Scientist: How does a nanobody grip a site where small hydrophobic side chains lie among charged groups and exposed backbone? That is the problem posed by these helices and loops of the ribonuclease P protein component from Actinomycetota.

The target is: MLTASNRLRSSAEFTATTRNGFRVAKTHLVAHFHLPSGASGPAKVGFTVSSAVGGSVVRHRVTRQLRAGCQGLVADLPAGSRLVVRALPAAAQASTSDLQDELRAVVCAVIAKSTAQ

The starting nanobody is: EVQLLESGGGEVQPGGSLRLSCAASGFTVSSYAMSWYRQAPGKQREWVSVILLSGFTDYAESVKGRFTISRDNAKNTLYLQMSSLRAEDTAVYYCVREPHLNPDDPTAGKSYWGQGTLVTVKP

Here is the predicted structure of the unmutated complex.
Amino acid sequence: MLTASNRLRSSAEFTATTRNGFRVAKTHLVAHFHLPSGASGPAKVGFTVSSAVGGSVVRHRVTRQLRAGCQGLVADLPAGSRLVVRALPAAAQASTSDLQDELRAVVCAVIAKSTAQ
Amino acid sequence: EVQLLESGGGEVQPGGSLRLSCAASGFTVSSYAMSWYRQAPGKQREWVSVILLSGFTDYAESVKGRFTISRDNAKNTLYLQMSSLRAEDTAVYYCVREPHLNPDDPTAGKSYWGQGTLVTVKP
């Protein structure tokens, strides 16, 4: 699972990342990526799974799928960066492999964006 | 000291193949996300492909199905196998070590670029 040092926790950090971040949209999720000026330390990832995705059981399943999918990817994110992953309603019907593939593609896209500068 | 040395560029006819190599020193290639970028004359740098720490690979749509990124950990070398080459693939190709989450590595917050190798696909 994603360790505590790699988890976005505060609502302020979620809002800042979503507001200032580079947006990547996929079929089942939307990600926002932000590398604040002067940021250091481990990359942090947060998840948003709202009632639009489904009831409590569905939301817990989707959240677990997204957290597990990011476990092997967080080391590829730039130090100091923040990523917010928002499940879209279609995520309720996604397979684990669909979500994992999209998370991998998000990570590749944010790396490419960060480095192309 | 981190160093990346590309080789294998050259002239090729349309439809031909080339394999680019990037010899890495000063770090272990499998410990970082590694990428290829390219820059055609008069154009901006363009991402081509990446291989993540996990071994997962991804490609720009324009090269998908024709290019394959790989690494050889024993040789500490990154590769780009290019096939079905087209005139629009003409560019200088760069090997890049992507930023990495390692608080003990003073170089971790930056990408590192090789000097590039020229690929020319004749019209």

Colleague: Every verdict on binding rests on a predicted interface, so structures and outcomes are computed, not measured. Numbering is sequential along each chain, with no antibody scheme. Each candidate is compared with the parent, the best design so far.

Scientist: Were the binder to carry F56L, how would it fare?

Colleague: Likely far worse than the parent. F56, in CDR2, rests against target R104 and C108, and with leucine no reliable binding pose emerges. The flat ring may cover this helix in a way a branched chain cannot.

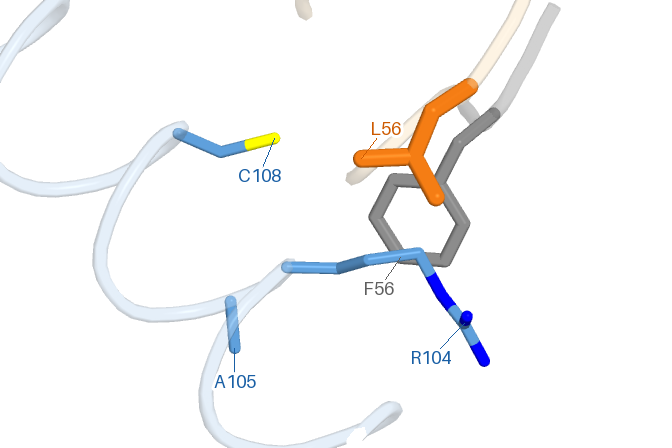
F56L beside target R104, A105 and C108, with the old side chain gray, the new one orange and the target's residues blue. Dashes in these pictures mark polar contacts in a single prediction; the discussion ignores those that don't recur across predictions.

Scientist: With F56Y, does the binder become less sticky?

Colleague: No, it is predicted to be about equally sticky. Tyrosine keeps the contacts with target R104 and C108, which suggests that the aromatic ring is what matters. The parent stays.

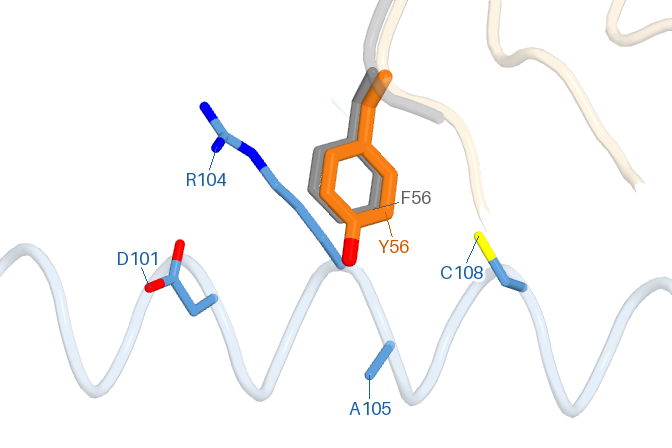
F56Y with target D101, R104, A105 and C108.

Scientist: Is weaker binding predicted for E98K?

Colleague: No, comparable binding is predicted. In CDR3, E98 touches target I111 and T115 and hydrogen-bonds to the latter. Lysine bonds instead to the backbone of target I111 and S114, but the pose shifts, and binder Y37 and W113 lose target T115. Gains and losses seem to cancel, and E98 stays.

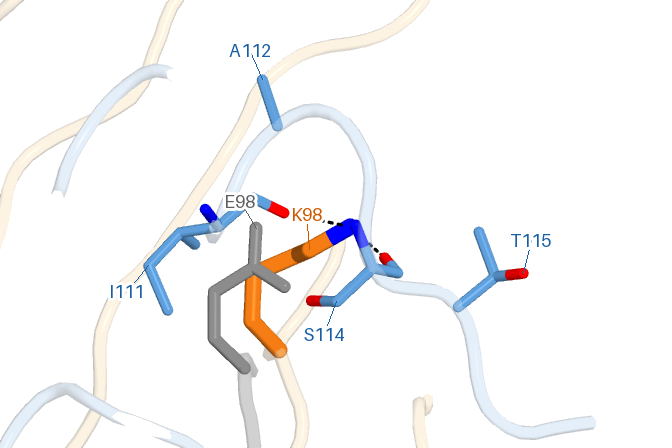
E98K with target I111, S114 and T115.

Scientist: Say what S111R does to the interaction.

Colleague: It is predicted to loosen it greatly. Binder S111, in CDR3, only grazes target T115, and arginine leaves the complex without a dependable arrangement. A long, charged chain may be hard to accommodate there.

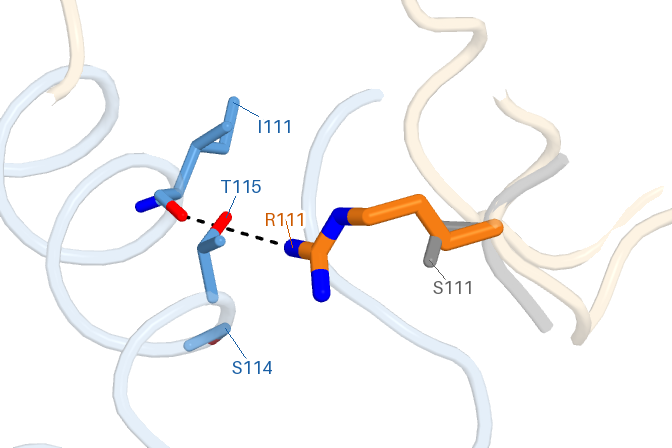
Binder mutation S111R with target I111, S114 and T115.

Scientist: Is L52K+F56W+P99G a favourable change?

Colleague: No, it is computed to be very unfavourable. In the parent, CDR2's L52 lies against target D76, V107 and C108, F56 covers target R104 and C108, and CDR3's P99 meets target P78. The candidate has no trustworthy pose, and no single mutation can be blamed.

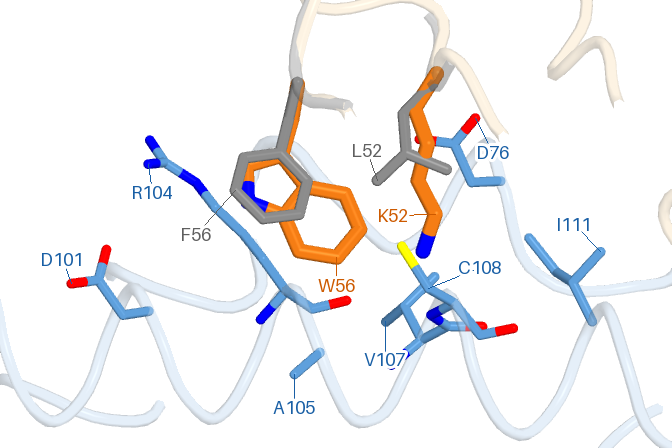
L52K+F56W laid onto the parent's pose, near target D76, R104, V107 and C108.

Scientist: How would a binder carrying H100G fare?

Colleague: Likely better, and it becomes the parent. In CDR3, H100 touches target A75 and hydrogen-bonds to its backbone, whereas glycine merely brushes target A75, L77 and A79. The contacts don't explain the gain, though glycine may let the loop adopt a more comfortable shape.

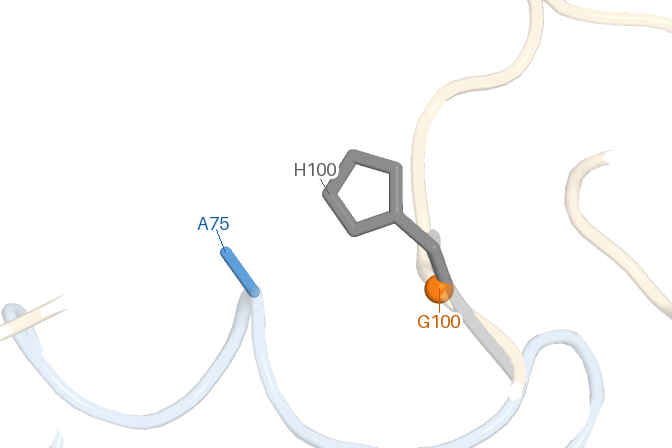
H100G beside target A75.

Scientist: Does L52Y make the binder less sticky?

Colleague: Yes, far less sticky in the prediction. Leucine's packing against target D76, V107 and C108 gives way to an uncertain pose. Tyrosine is probably too large for that space.

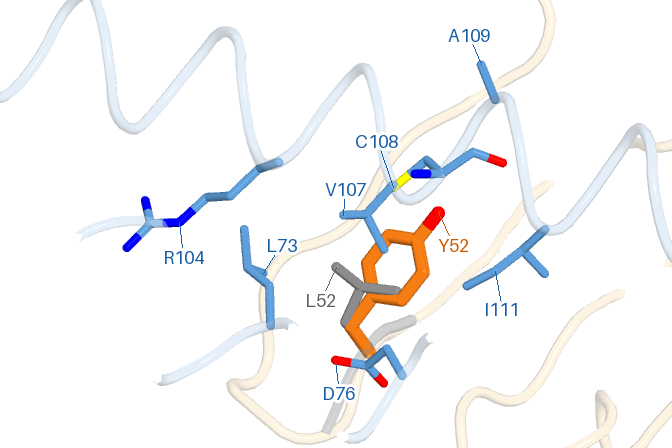
L52Y laid onto the parent's pose, near target D76, V107 and C108.

Scientist: Would one expect A33M to bind less well?

Colleague: Yes, much weaker binding is expected. A33, in CDR1, lightly touches target D76 and I111, and with methionine the binder finds no convincing placement. A light contact need not mean there is room to spare.

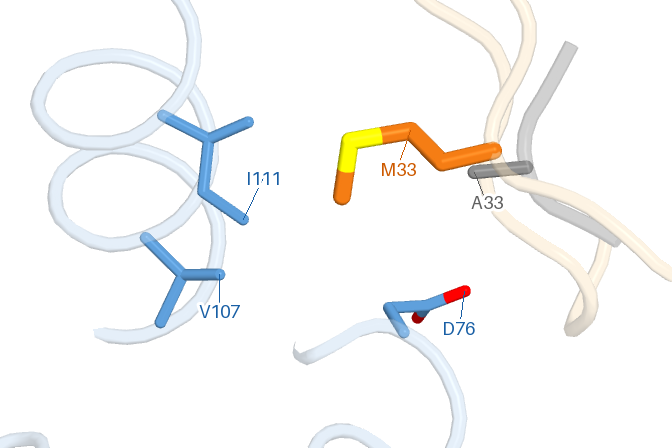
A33M with target D76, V107 and I111.

Scientist: What does A33R do to the interaction?

Colleague: It loosens the modelled interaction sharply. Arginine could in principle pair with target D76, which alanine just reaches, yet no reliable complex forms. Both replacements are long, so limited space is a plausible shared cause.

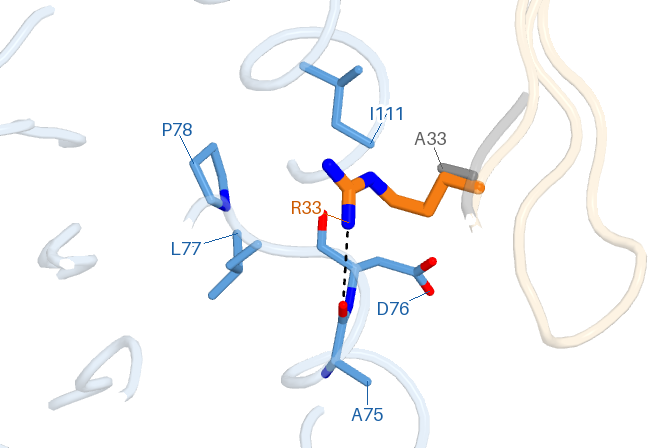
A33R with target A75, D76, P78 and I111.

Scientist: Is L52F+L101N+G109S favourable for binding?

Colleague: No, the prediction is unfavourable. F52 keeps leucine's partners. In CDR3, L101 touches target P42, A43 and A79, while N101 meets target A75 and A79 and bonds to the backbone of V74 and L77. Binder position 109 makes no lasting contact either way. Binder G100 gains a backbone bond to target A79, and binder W47 picks up target C108 as F56 loses it. The larger F52 may displace F56, but the mutations aren't separated.

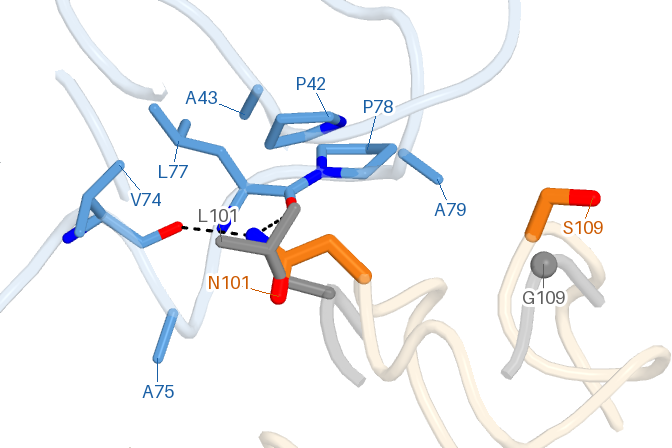
L101N+G109S with target P42, V74, L77 and A79.

Scientist: Were the binder to carry F56E, how would it compare?

Colleague: Likely worse than the parent. The ring that covers target R104 and C108 is gone, and the pose becomes uncertain. A charge complementary to the arginine apparently cannot replace an aromatic surface.

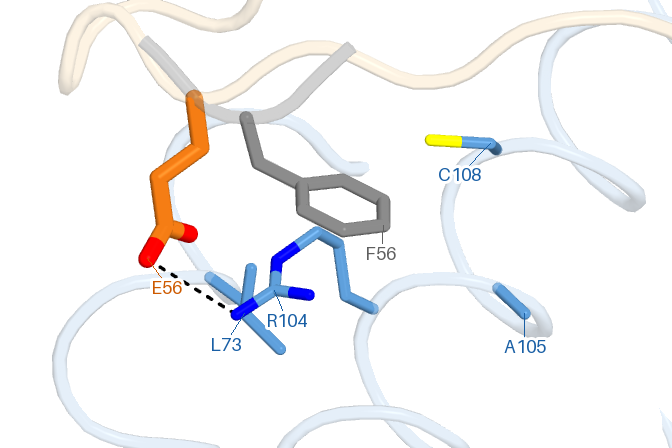
F56E with target L73, R104 and C108.

Scientist: Is the binder less sticky with L52P?

Colleague: Yes, it is predicted to be much less sticky, and it lacks a settled pose. Proline probably cannot reach across target D76, V107 and C108 as leucine does, and it may distort the CDR2 backbone.

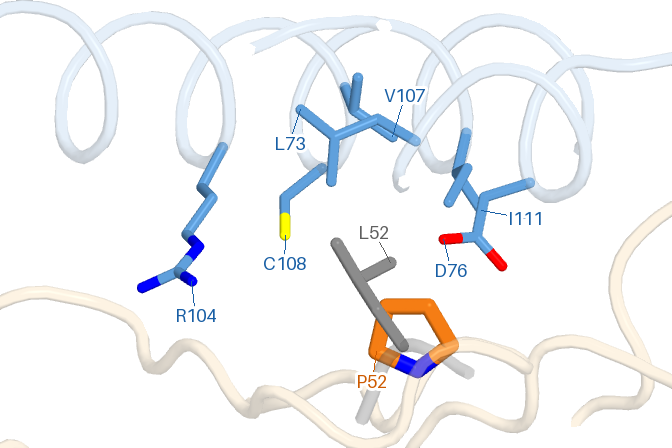
L52P with target D76, V107 and C108.

Scientist: Would weaker binding be expected from L52D+F56H+P99L?

Colleague: Yes, far weaker binding is predicted. The parent's packing around target C108 and P78 yields to no dependable arrangement. Aspartate near target D76 could be repelled, although any of the three mutations might contribute.

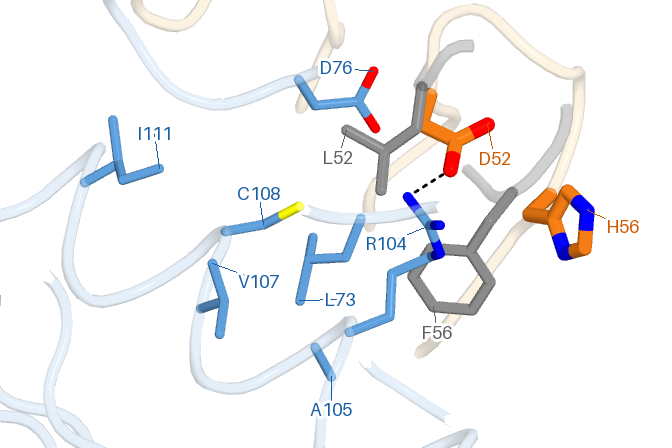
L52D+F56H with target D76, R104, V107 and C108.

Scientist: Say what P99R does to the interaction.

Colleague: It tightens the predicted interaction greatly and is carried forward. Proline touches only target P78, while arginine spans P78 and L35, and binder L53 gains contact with target A75. Reach may matter more than charge here, since arginine's long hydrocarbon stem can lie against nonpolar residues.

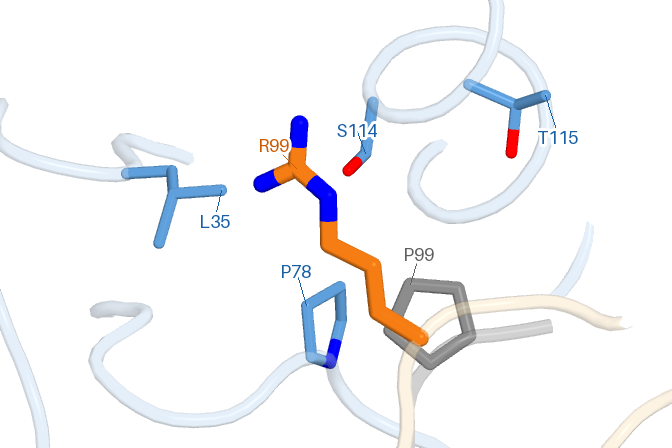
P99R with target L35, P78, S114 and T115.

Scientist: On this parent, is L52Y favourable?

Colleague: No, it is again computed to be strongly unfavourable. Leucine still sits against target D76, V107 and C108, and tyrosine still gives no credible pose. The altered CDR3 does not seem to compensate for a poor fit in CDR2.

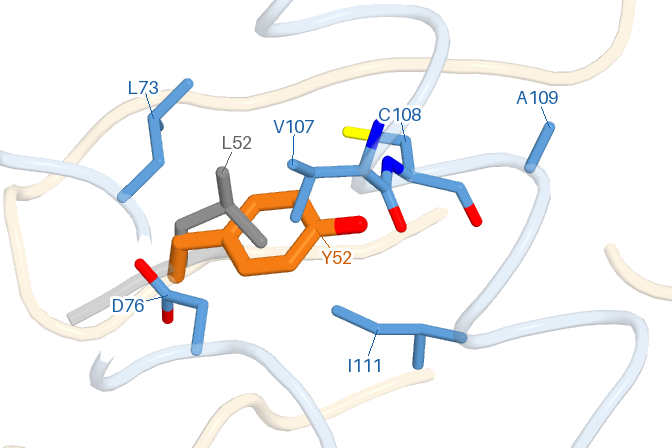
L52Y laid onto this parent's pose, near target L73, D76, V107 and C108.

Scientist: How would the binder fare with L101S?

Colleague: Likely better, so this becomes the parent. Leucine leans on target P42, A43, A75 and A79. Serine keeps the A79 contact and hydrogen-bonds to the backbone of target A75 and L77. This stretch of exposed backbone appears to prefer a polar partner to hydrophobic cover.

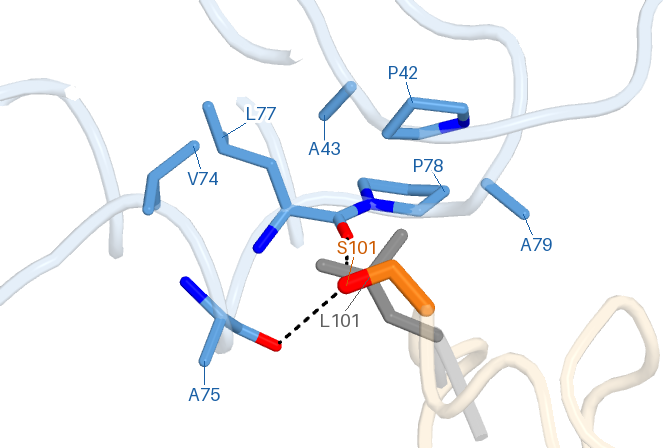
L101S with target P42, A43, A75, L77 and A79.

Scientist: Does V96W leave the binder less sticky?

Colleague: Yes, less sticky as modelled. V96, at the base of CDR3, skims target T115, and tryptophan presses against it. However, binder E98 loses target I111 and its bond to T115, meeting P78 instead. Binder R99 gives up target P78 and bonds to the backbone of target A39 and A79. The added bulk seems to push its neighbours out of better positions.

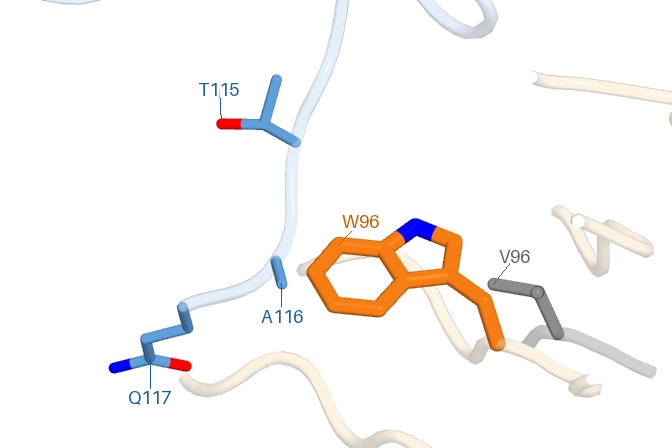
V96W with target T115, A116 and Q117.

Scientist: Would one expect S54R+S101N+S111I to bind less well?

Colleague: No, better binding is expected, and all three are kept. Binder S54, in CDR2, and S111 have no stable contacts in the parent, whereas R54 reaches target G72 and the new isoleucine meets target T115. N101 keeps serine's backbone bonds, adds one to target V74 and rests on A75 as well as A79. Binder Y37 also gains a bond to the backbone of target A112. The credit belongs to the set.

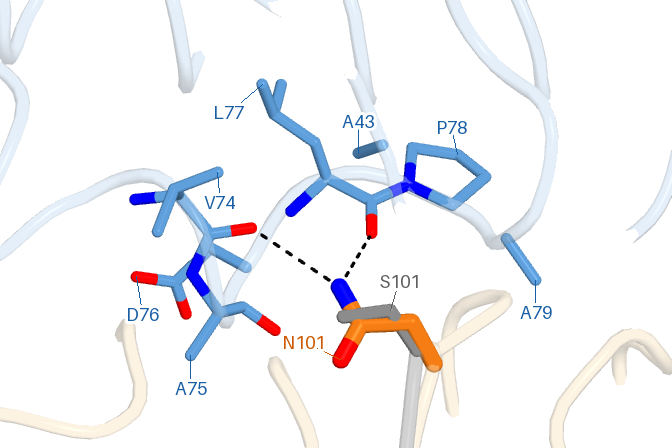
S101N with target V74, A75, L77 and A79.

Scientist: Which design ranks best overall?

Colleague: That candidate, which is predicted to bind far better than the start. Relative to the starting sequence it carries S54R+P99R+H100G+L101N+S111I.

Its sequence is: EVQLLESGGGEVQPGGSLRLSCAASGFTVSSYAMSWYRQAPGKQREWVSVILLRGFTDYAESVKGRFTISRDNAKNTLYLQMSSLRAEDTAVYYCVRERGNNPDDPTAGKIYWGQGTLVTVKP

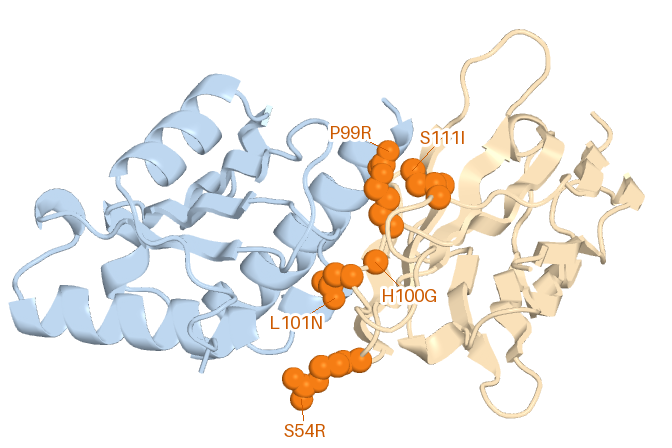
The whole final complex, with the target pale blue, the binder pale orange and the side chains that differ from the start as orange spheres.

Scientist: What does this target want from a binder?

Colleague: The predictions favour closely fitted packing around target C108, with leucine at binder position 52 and phenylalanine or tyrosine at 56, flanked by binder V50 and D58. Binder L53 holds target D76 through a backbone hydrogen bond, and alanine suits binder position 33.

In CDR3, they favour arginine at 99 to span target L35 and P78 and bond to S114, glycine at 100 against the backbone of target A79, and a small polar residue at 101 to bond with the target backbone around A75 and L77. Binder Y37, E98, I111 and W113 gather around target T115, while binder W47 covers target A112.

On the binder, they argue against long side chains at 33, tyrosine or proline at 52, loss of the ring at 56, tryptophan at 96 and arginine at 111. A new contact seems most useful when it leaves the neighbouring ones in place.